Engineer: The target is a galectin from the dolphin family, possibly a single domain of it, and the binder is an antibody Fv.

Target sequence: MPPVYTLPHKISPVNGFEVGTVLRIRGVVPKDAARFYINLLCSDDPDSDIVLHFNPRLDESSVVMNTWKCGEWGLEELGFGPAFQRGERFDMLIIAQKDGFQVVIGDEEYHHYRYRISPERAFRCEVGGDVQLEFVKLF

Starting design: VH: QVQLQESGPGLVKPSETLSLTCTVSGFTSENPRIHWVRQAPGKGLEWLGVIKLDGSATYNTPFTSRLTISVDTSKNQFSLKLSSVTAADTAVYYCARTDLFEMDHWGQGTLVTVSS VL: EIVLTQSPDFQSVTPKEKVTITCRASQSVYILLHWYQQKPDQSPKLLIKHAEDLQSGIPSRFSGSGSGTDFTLTINSLEAEDAATYYCQQAKSKIKTFGQGTKLEIK

The predicted pose of the binder on its target:
Amino acid sequence: MPPVYTLPHKISPVNGFEVGTVLRIRGVVPKDAARFYINLLCSDDPDSDIVLHFNPRLDESSVVMNTWKCGEWGLEELGFGPAFQRGERFDMLIIAQKDGFQVVIGDEEYHHYRYRISPERAFRCEVGGDVQLEFVKLF
Amino acid sequence: QVQLQESGPGLVKPSETLSLTCTVSGFTSENPRIHWVRQAPGKGLEWLGVIKLDGSATYNTPFTSRLTISVDTSKNQFSLKLSSVTAADTAVYYCARTDLFEMDHWGQGTLVTVSS
Amino acid sequence: EIVLTQSPDFQSVTPKEKVTITCRASQSVYILLHWYQQKPDQSPKLLIKHAEDLQSGIPSRFSGSGSGTDFTLTINSLEAEDAATYYCQQAKSKIKTFGQGTKLEIK
Repeated sequence: MPPVYTLPHKISPVNGFEVGTVLRIRGVVPKDAARFYINLLCSDDPDSDIVLHFNPRLDESSVVMNTWKCGEWGLEELGFGPAFQRGERFDMLIIAQKDGFQVVIGDEEYHHYRYRISPERAFRCEVGGDVQLEFVKLF
Repeated sequence: QVQLQESGPGLVKPSETLSLTCTVSGFTSENPRIHWVRQAPGKGLEWLGVIKLDGSATYNTPFTSRLTISVDTSKNQFSLKLSSVTAADTAVYYCARTDLFEMDHWGQGTLVTVSS
Repeated sequence: EIVLTQSPDFQSVTPKEKVTITCRASQSVYILLHWYQQKPDQSPKLLIKHAEDLQSGIPSRFSGSGSGTDFTLTINSLEAEDAATYYCQQAKSKIKTFGQGTKLEIK
């Protein structure tokens, strides 16, 4: 059994998300899940900019991705397909590439999120909401 | 506990179709993938392809014209057919399961010899 | 196609030595690199997943490292039962590939 995680779970990359940085998250979506999130944050401040808000919504059968910048949400990007299912395990990567984050779920590319805030400003990663974490690690 | 068992004829004549079955027992209800991998005598591992429970398959490029992988979910059986075989297709054939992207359970393998 | 090149192809080793096997990818596979052990007349067995993640039940003398294009499997104190062929496998592409293998024999 992997380590027990208390949510929200936070990790802090030393140099932000440099090109080639990989965030790996493995977990289980609870059978009664509504939503969970992965936030790449600039700081611990409550008003921190969010470089990437990655928000699976089981109650809407969608994944919403966005950026919180200077107190405002930008334009939503939507992910589709059965990437997350209630009661099912997932294993995913968020990879900092040259032009954006490449999200990989399982062994399949899922979505490429072009940068709106430099990824090197993402000094915090937070995972929370309706998810049971099994593994979270930066590479 | 998940177990995989390959079965099929050990000898196939050149130009004919090689046909194998992988029977999976102890199968969980998650969304696993079944891979086929072969190993010619004294050689390394060669990935052939993978299939999901919904029947969608991906094939290694050299095999796209000759290889068919299929599933019968009612029997937990996965099938491999390789047409127009030659001696180069002589190998031990394995099936292997992944939940995600690592092959964590392998069958024992079955040797197929292509010979006249 | 992503080509994986292992080094060495073959190594004769003495028990209790430290053994290092390398795998180089033709393009970045990030951390999507797995290691397998295959003993004579046996099926492959998963040792390490995602470059460094030791599979349950595998002895701690095995470890993995690397990311991007350069990966290493280490056996810190070799035991006689570790005589086997070792393969790396990338999972970055939809089409999976294996390295050519590294055979370890006991002197």

What is the site like?

Analyst: It is mostly strands, with adjoining loops. The target offers hydrophobic side chains such as V22, F90, L93 and F139, basic R24, R26 and K137, and acidic E88, D91, D107 and E108. Numbering runs sequentially along each chain, without an antibody scheme. Every structure and binding effect here is computed from a model of the interface, not measured.

Engineer: The first step makes VL D53Q in CDR-L2 and VL K96H in CDR-L3. The start has no reliable pose, so the old contacts are unknown. Does the pair loosen the binder's hold?

Analyst: Yes, the predicted hold is reduced, and the start remains the incumbent. Both changes give up a full charge, but this variant cannot be placed reliably either, so contacts offer no explanation.

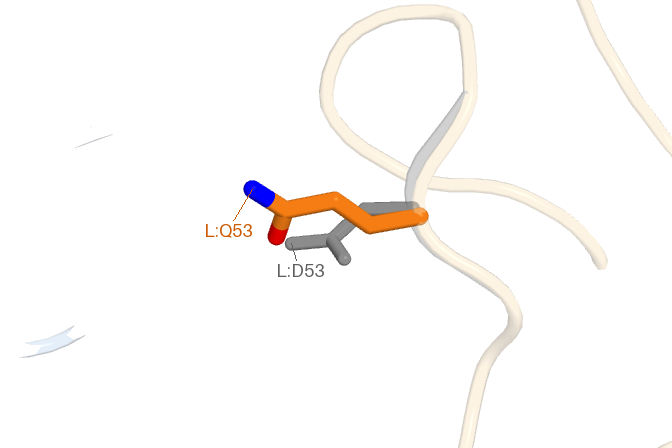
VL D53Q, with the old binder laid onto the new pose, the old side chain gray and the new one orange; target residues would be blue, but none is near enough to draw. These views use one predicted model apiece and draw its polar contacts as dashes; the description keeps to bonds found in a majority of the models.

Engineer: Next come VH R33S in CDR-H1 and VL I31V in CDR-L1, again with no known partners. Claim: this variant and the incumbent bind about equally. True or false?

Analyst: False; it is predicted to bind worse and is dropped. Both side chains shrink, but the pose stays uncertain and neither change can be blamed alone.

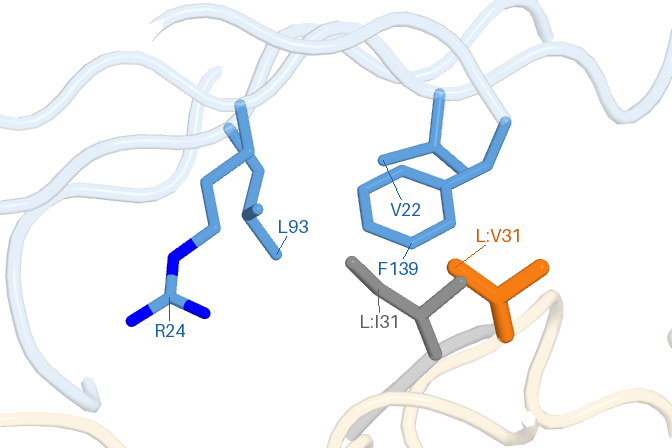
VL I31V, with target V22, R24, L93 and F139.

Engineer: Take VH T58S in CDR-H2 with VL E52S in CDR-L2, their old contacts equally unclear. Would binding be weaker or stronger?

Analyst: Weaker, the model suggests, so the incumbent stays. One change removes a methyl group and the other a negative charge, but without a dependable pose the cause is open.

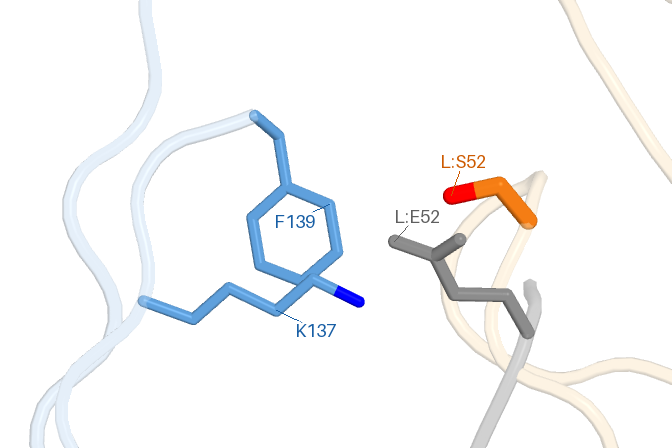
VL E52S, with target K137 and F139.

Engineer: VL Y30R swaps a CDR-L1 aromatic ring, its partners unknown, for a positive charge. Before I order it, does it hurt binding?

Analyst: Yes, predicted binding suffers, and the tyrosine stays. The model still settles on no trustworthy placement that could say why.

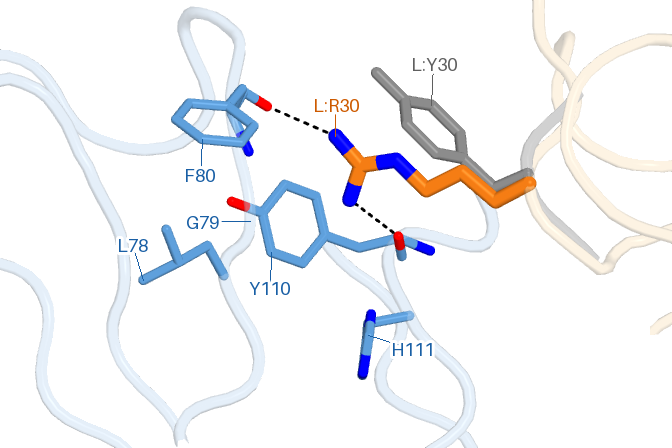
VL Y30R, with the old binder laid onto the new pose, beside target L78, G79, F80, Y110 and H111.

Engineer: Now VH E30S in CDR-H1 and VH F101L in CDR-H3, neither with established contacts. Do they reduce the hold?

Analyst: No, the predicted hold becomes far firmer, and this is the new incumbent. The pose is now well defined: VH S30 hydrogen bonds to target E88, and VH L101 rests against target D91, G106 and D107. The glutamate may have been repelled by E88, and the rigid ring may have fitted poorly by the loop. The changes arrive together, so neither gets sole credit.

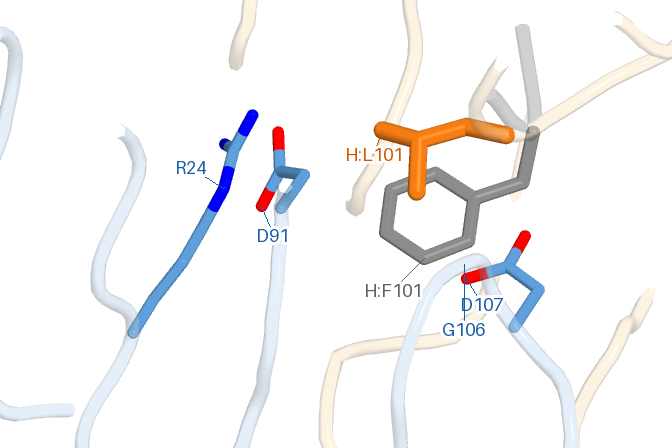
VH F101L, with target R24, D91, G106 and D107.

Engineer: VH L100Q changes a CDR-H3 leucine lying against target R89, F90 and D91. True or false: it binds about as well as the incumbent?

Analyst: False; predicted binding is far worse, so the leucine is kept. The glutamine only grazes target A83, I105 and G106. VH L101 also leaves target G106 and D107, and VH R33 loses its hydrogen bond to the G106 backbone. The leucine's nonpolar packing probably seats the whole loop, which a polar amide does poorly.

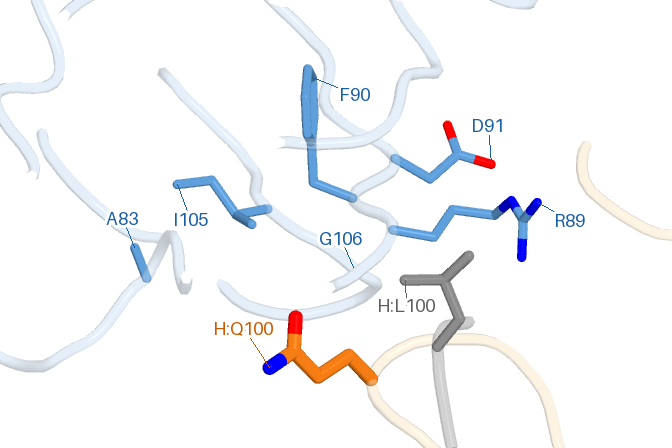
VH L100Q, with target A83, R89, F90, D91, I105 and G106.

Engineer: VH K52 in CDR-H2 forms a salt bridge with target E108. Would VH K52R bind weaker or stronger?

Analyst: Stronger, by the prediction, and it becomes the incumbent. Arginine bridges to the same E108. Its broader charged group might sit more comfortably, but the contacts themselves do not explain the gain.

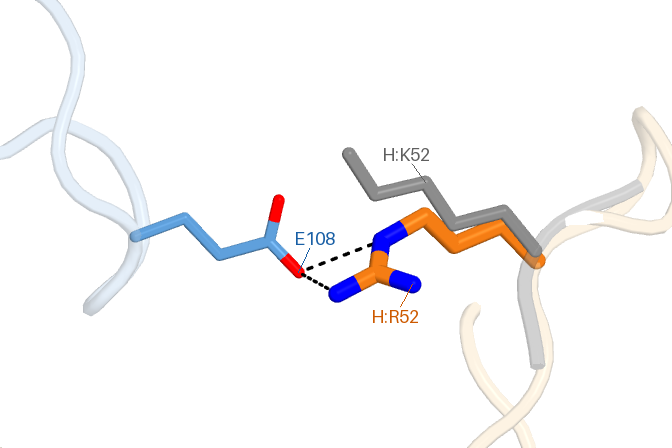
VH K52R, with target E108.

Engineer: VH E102G removes a CDR-H3 glutamate that sits close to target D107. Before it goes on the order sheet, does it hurt?

Analyst: No, it is predicted to help, and it is carried forward. The backbone of VH G102 hydrogen bonds to target D107, and VL K96 gains a hydrogen bond to that residue's backbone. VL L32 shifts from target D107 to V104, while VH R33 loses its bond to target G106 and VH L100 its contact with target D91. Most likely, removing a repulsion between two acids lets the loops meet, though glycine's small size may also count.

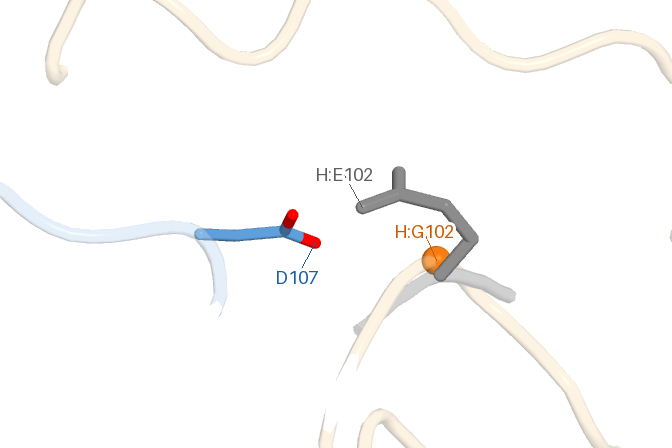
VH E102G, with target D107.

Engineer: VH R52G takes away the arginine paired with target E108. Is the hold reduced?

Analyst: No, the computed hold is about the same, and the incumbent keeps its arginine. Glycine makes no lasting contact, while VL H34 gains packing against target D107. The bridge looks dispensable in this background, perhaps because VH R33 also pairs with E108 in the incumbent.

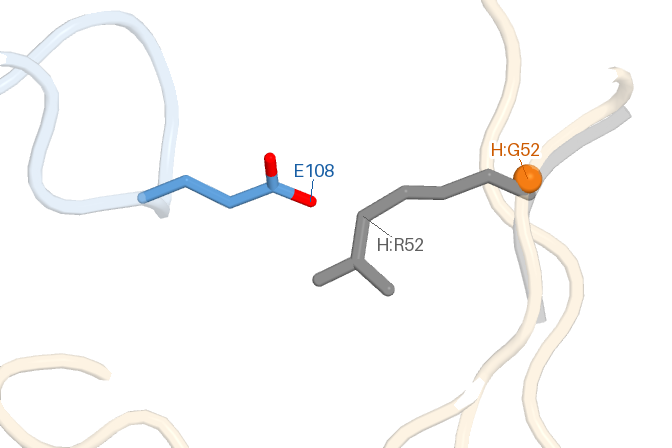
VH R52G, with target E108.

Engineer: VL E52 forms a salt bridge with target K137 and leans on F139. Claim: VL E52D and the incumbent bind about equally. True or false?

Analyst: True, about equally in the model, so nothing is adopted. The shorter acid keeps the bridge but loses F139. Elsewhere VH L100 meets target D91 and VL H34 packs against target D107. The retained charge may suffice, or those gains may offset the loss.

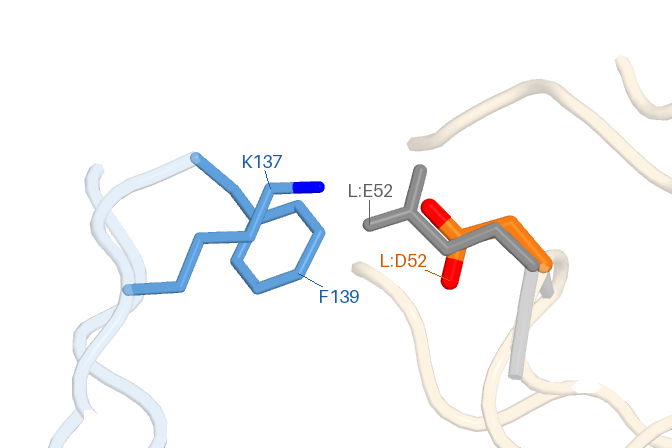
VL E52D, with target K137 and F139.

Engineer: This step pairs VH S29N with VL K94R. The CDR-H1 serine only brushes target E88, and the CDR-L3 lysine has no consistent partner. Weaker or stronger?

Analyst: Probably neither; the predictions are roughly equal and the incumbent stands. The asparagine still just brushes E88 and the arginine finds no steady partner, so both positions seem peripheral.

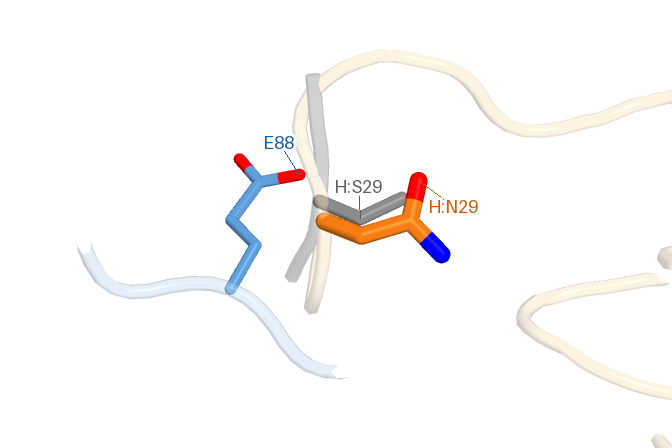
VH S29N, with target E88.

Engineer: VL L32G strips a CDR-L1 side chain that touches target L93 and V104. If I order it, do I lose binding?

Analyst: No, it is expected to be essentially neutral, and the incumbent is unchanged. Glycine loses both contacts with nothing gained. Possibly VL I31 and VL H50, which also cover L93 in the incumbent, make the leucine redundant.

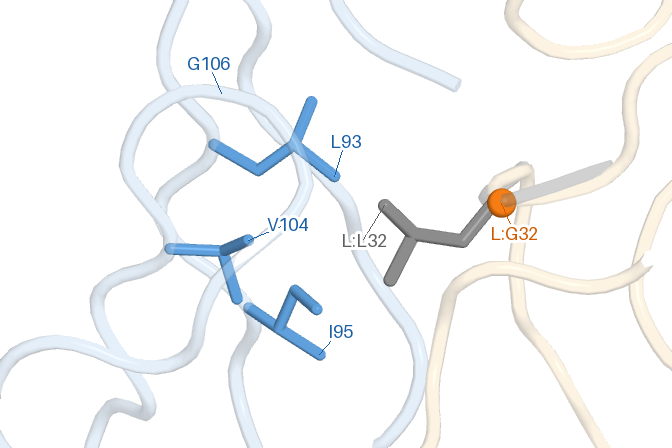
VL L32G, with target L93, I95, V104 and G106.

Engineer: Now VH S29N comes with VL D53E. The serine skims target E88, and the aspartate bridges to target R24 and R26 while lying near acidic D91. Does the pair weaken the hold?

Analyst: No, the modelled hold is essentially unaffected, and neither change is kept. Both new residues repeat the old contacts, including the closeness to D91, so either acid seems to serve. VH R33 regains its bond to the target G106 backbone and VH L100 its contact with D91, without a clear benefit.

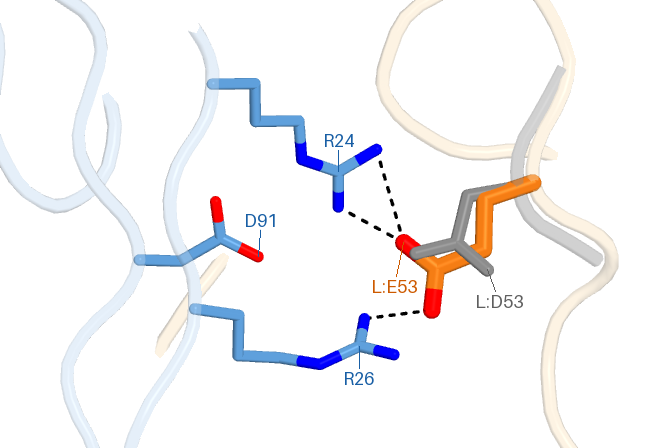
VL D53E, with target R24, R26 and D91.

Engineer: VH L101Q replaces the leucine resting on target D91 and G106. True or false: it binds about like the incumbent?

Analyst: True, as predicted by the model, so the leucine stays. Glutamine leaves G106 but still lies against D91 and hydrogen bonds to it. VH R33 bonds to the target G106 backbone, and VL Y30 reaches target G20. This partly polar spot seems to accept either medium-sized side chain.

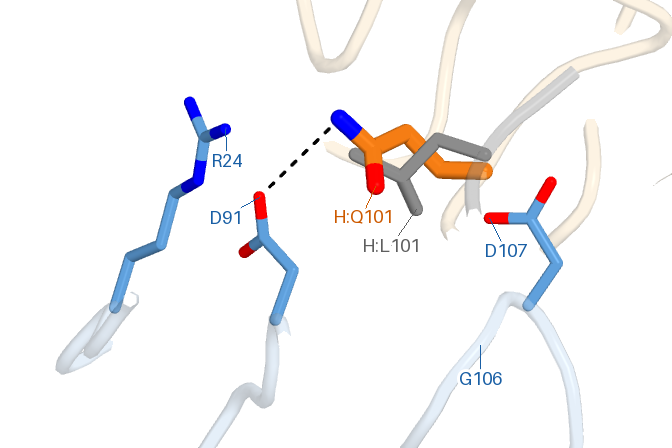
VH L101Q, with target R24, D91, G106 and D107.

Engineer: Which design is best overall?

Analyst: The one carrying VH E30S, K52R, F101L and E102G, with VL unchanged. It is predicted to bind far better than the start, with a confidently modelled interface.

Final design: VH: QVQLQESGPGLVKPSETLSLTCTVSGFTSSNPRIHWVRQAPGKGLEWLGVIRLDGSATYNTPFTSRLTISVDTSKNQFSLKLSSVTAADTAVYYCARTDLLGMDHWGQGTLVTVSS VL: EIVLTQSPDFQSVTPKEKVTITCRASQSVYILLHWYQQKPDQSPKLLIKHAEDLQSGIPSRFSGSGSGTDFTLTINSLEAEDAATYYCQQAKSKIKTFGQGTKLEIK

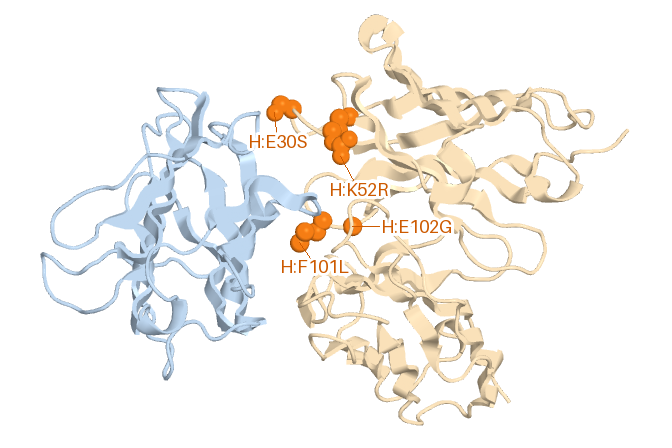
The whole final complex, with the target pale blue, the binder pale orange and the side chains that differ from the start as orange spheres.

Engineer: What does this target want from a binder?

Analyst: The predictions favor a CDR-H3 with leucine at VH 100 against target R89 and F90, leucine or glutamine at VH 101 by target D91, and glycine at VH 102, offering its backbone to target D107. Nearby, a small polar VH S30 meets target E88, and VH R33 and R52 pair with target E108. At VH 52, arginine beats lysine, yet glycine does about as well as arginine.

On VL, Y30 and I31 cover the hydrophobic patch around target V22, while acids of either length at VL 52 and 53 face target K137, R24 and R26. VL H50 bonds to target R24, and VL H34 and K96 to target D107. Most of those roles rest on modelled contacts rather than isolated changes. VH 29, VL 32 and VL 94 tolerate the changes tried.

The predictions disfavor glutamine at VH 100, an acid at VH 102 and, in the starting background, arginine at VL 30. Broadly, they favor keeping the binder's acids opposite the target's basic residues and away from D107 and E88.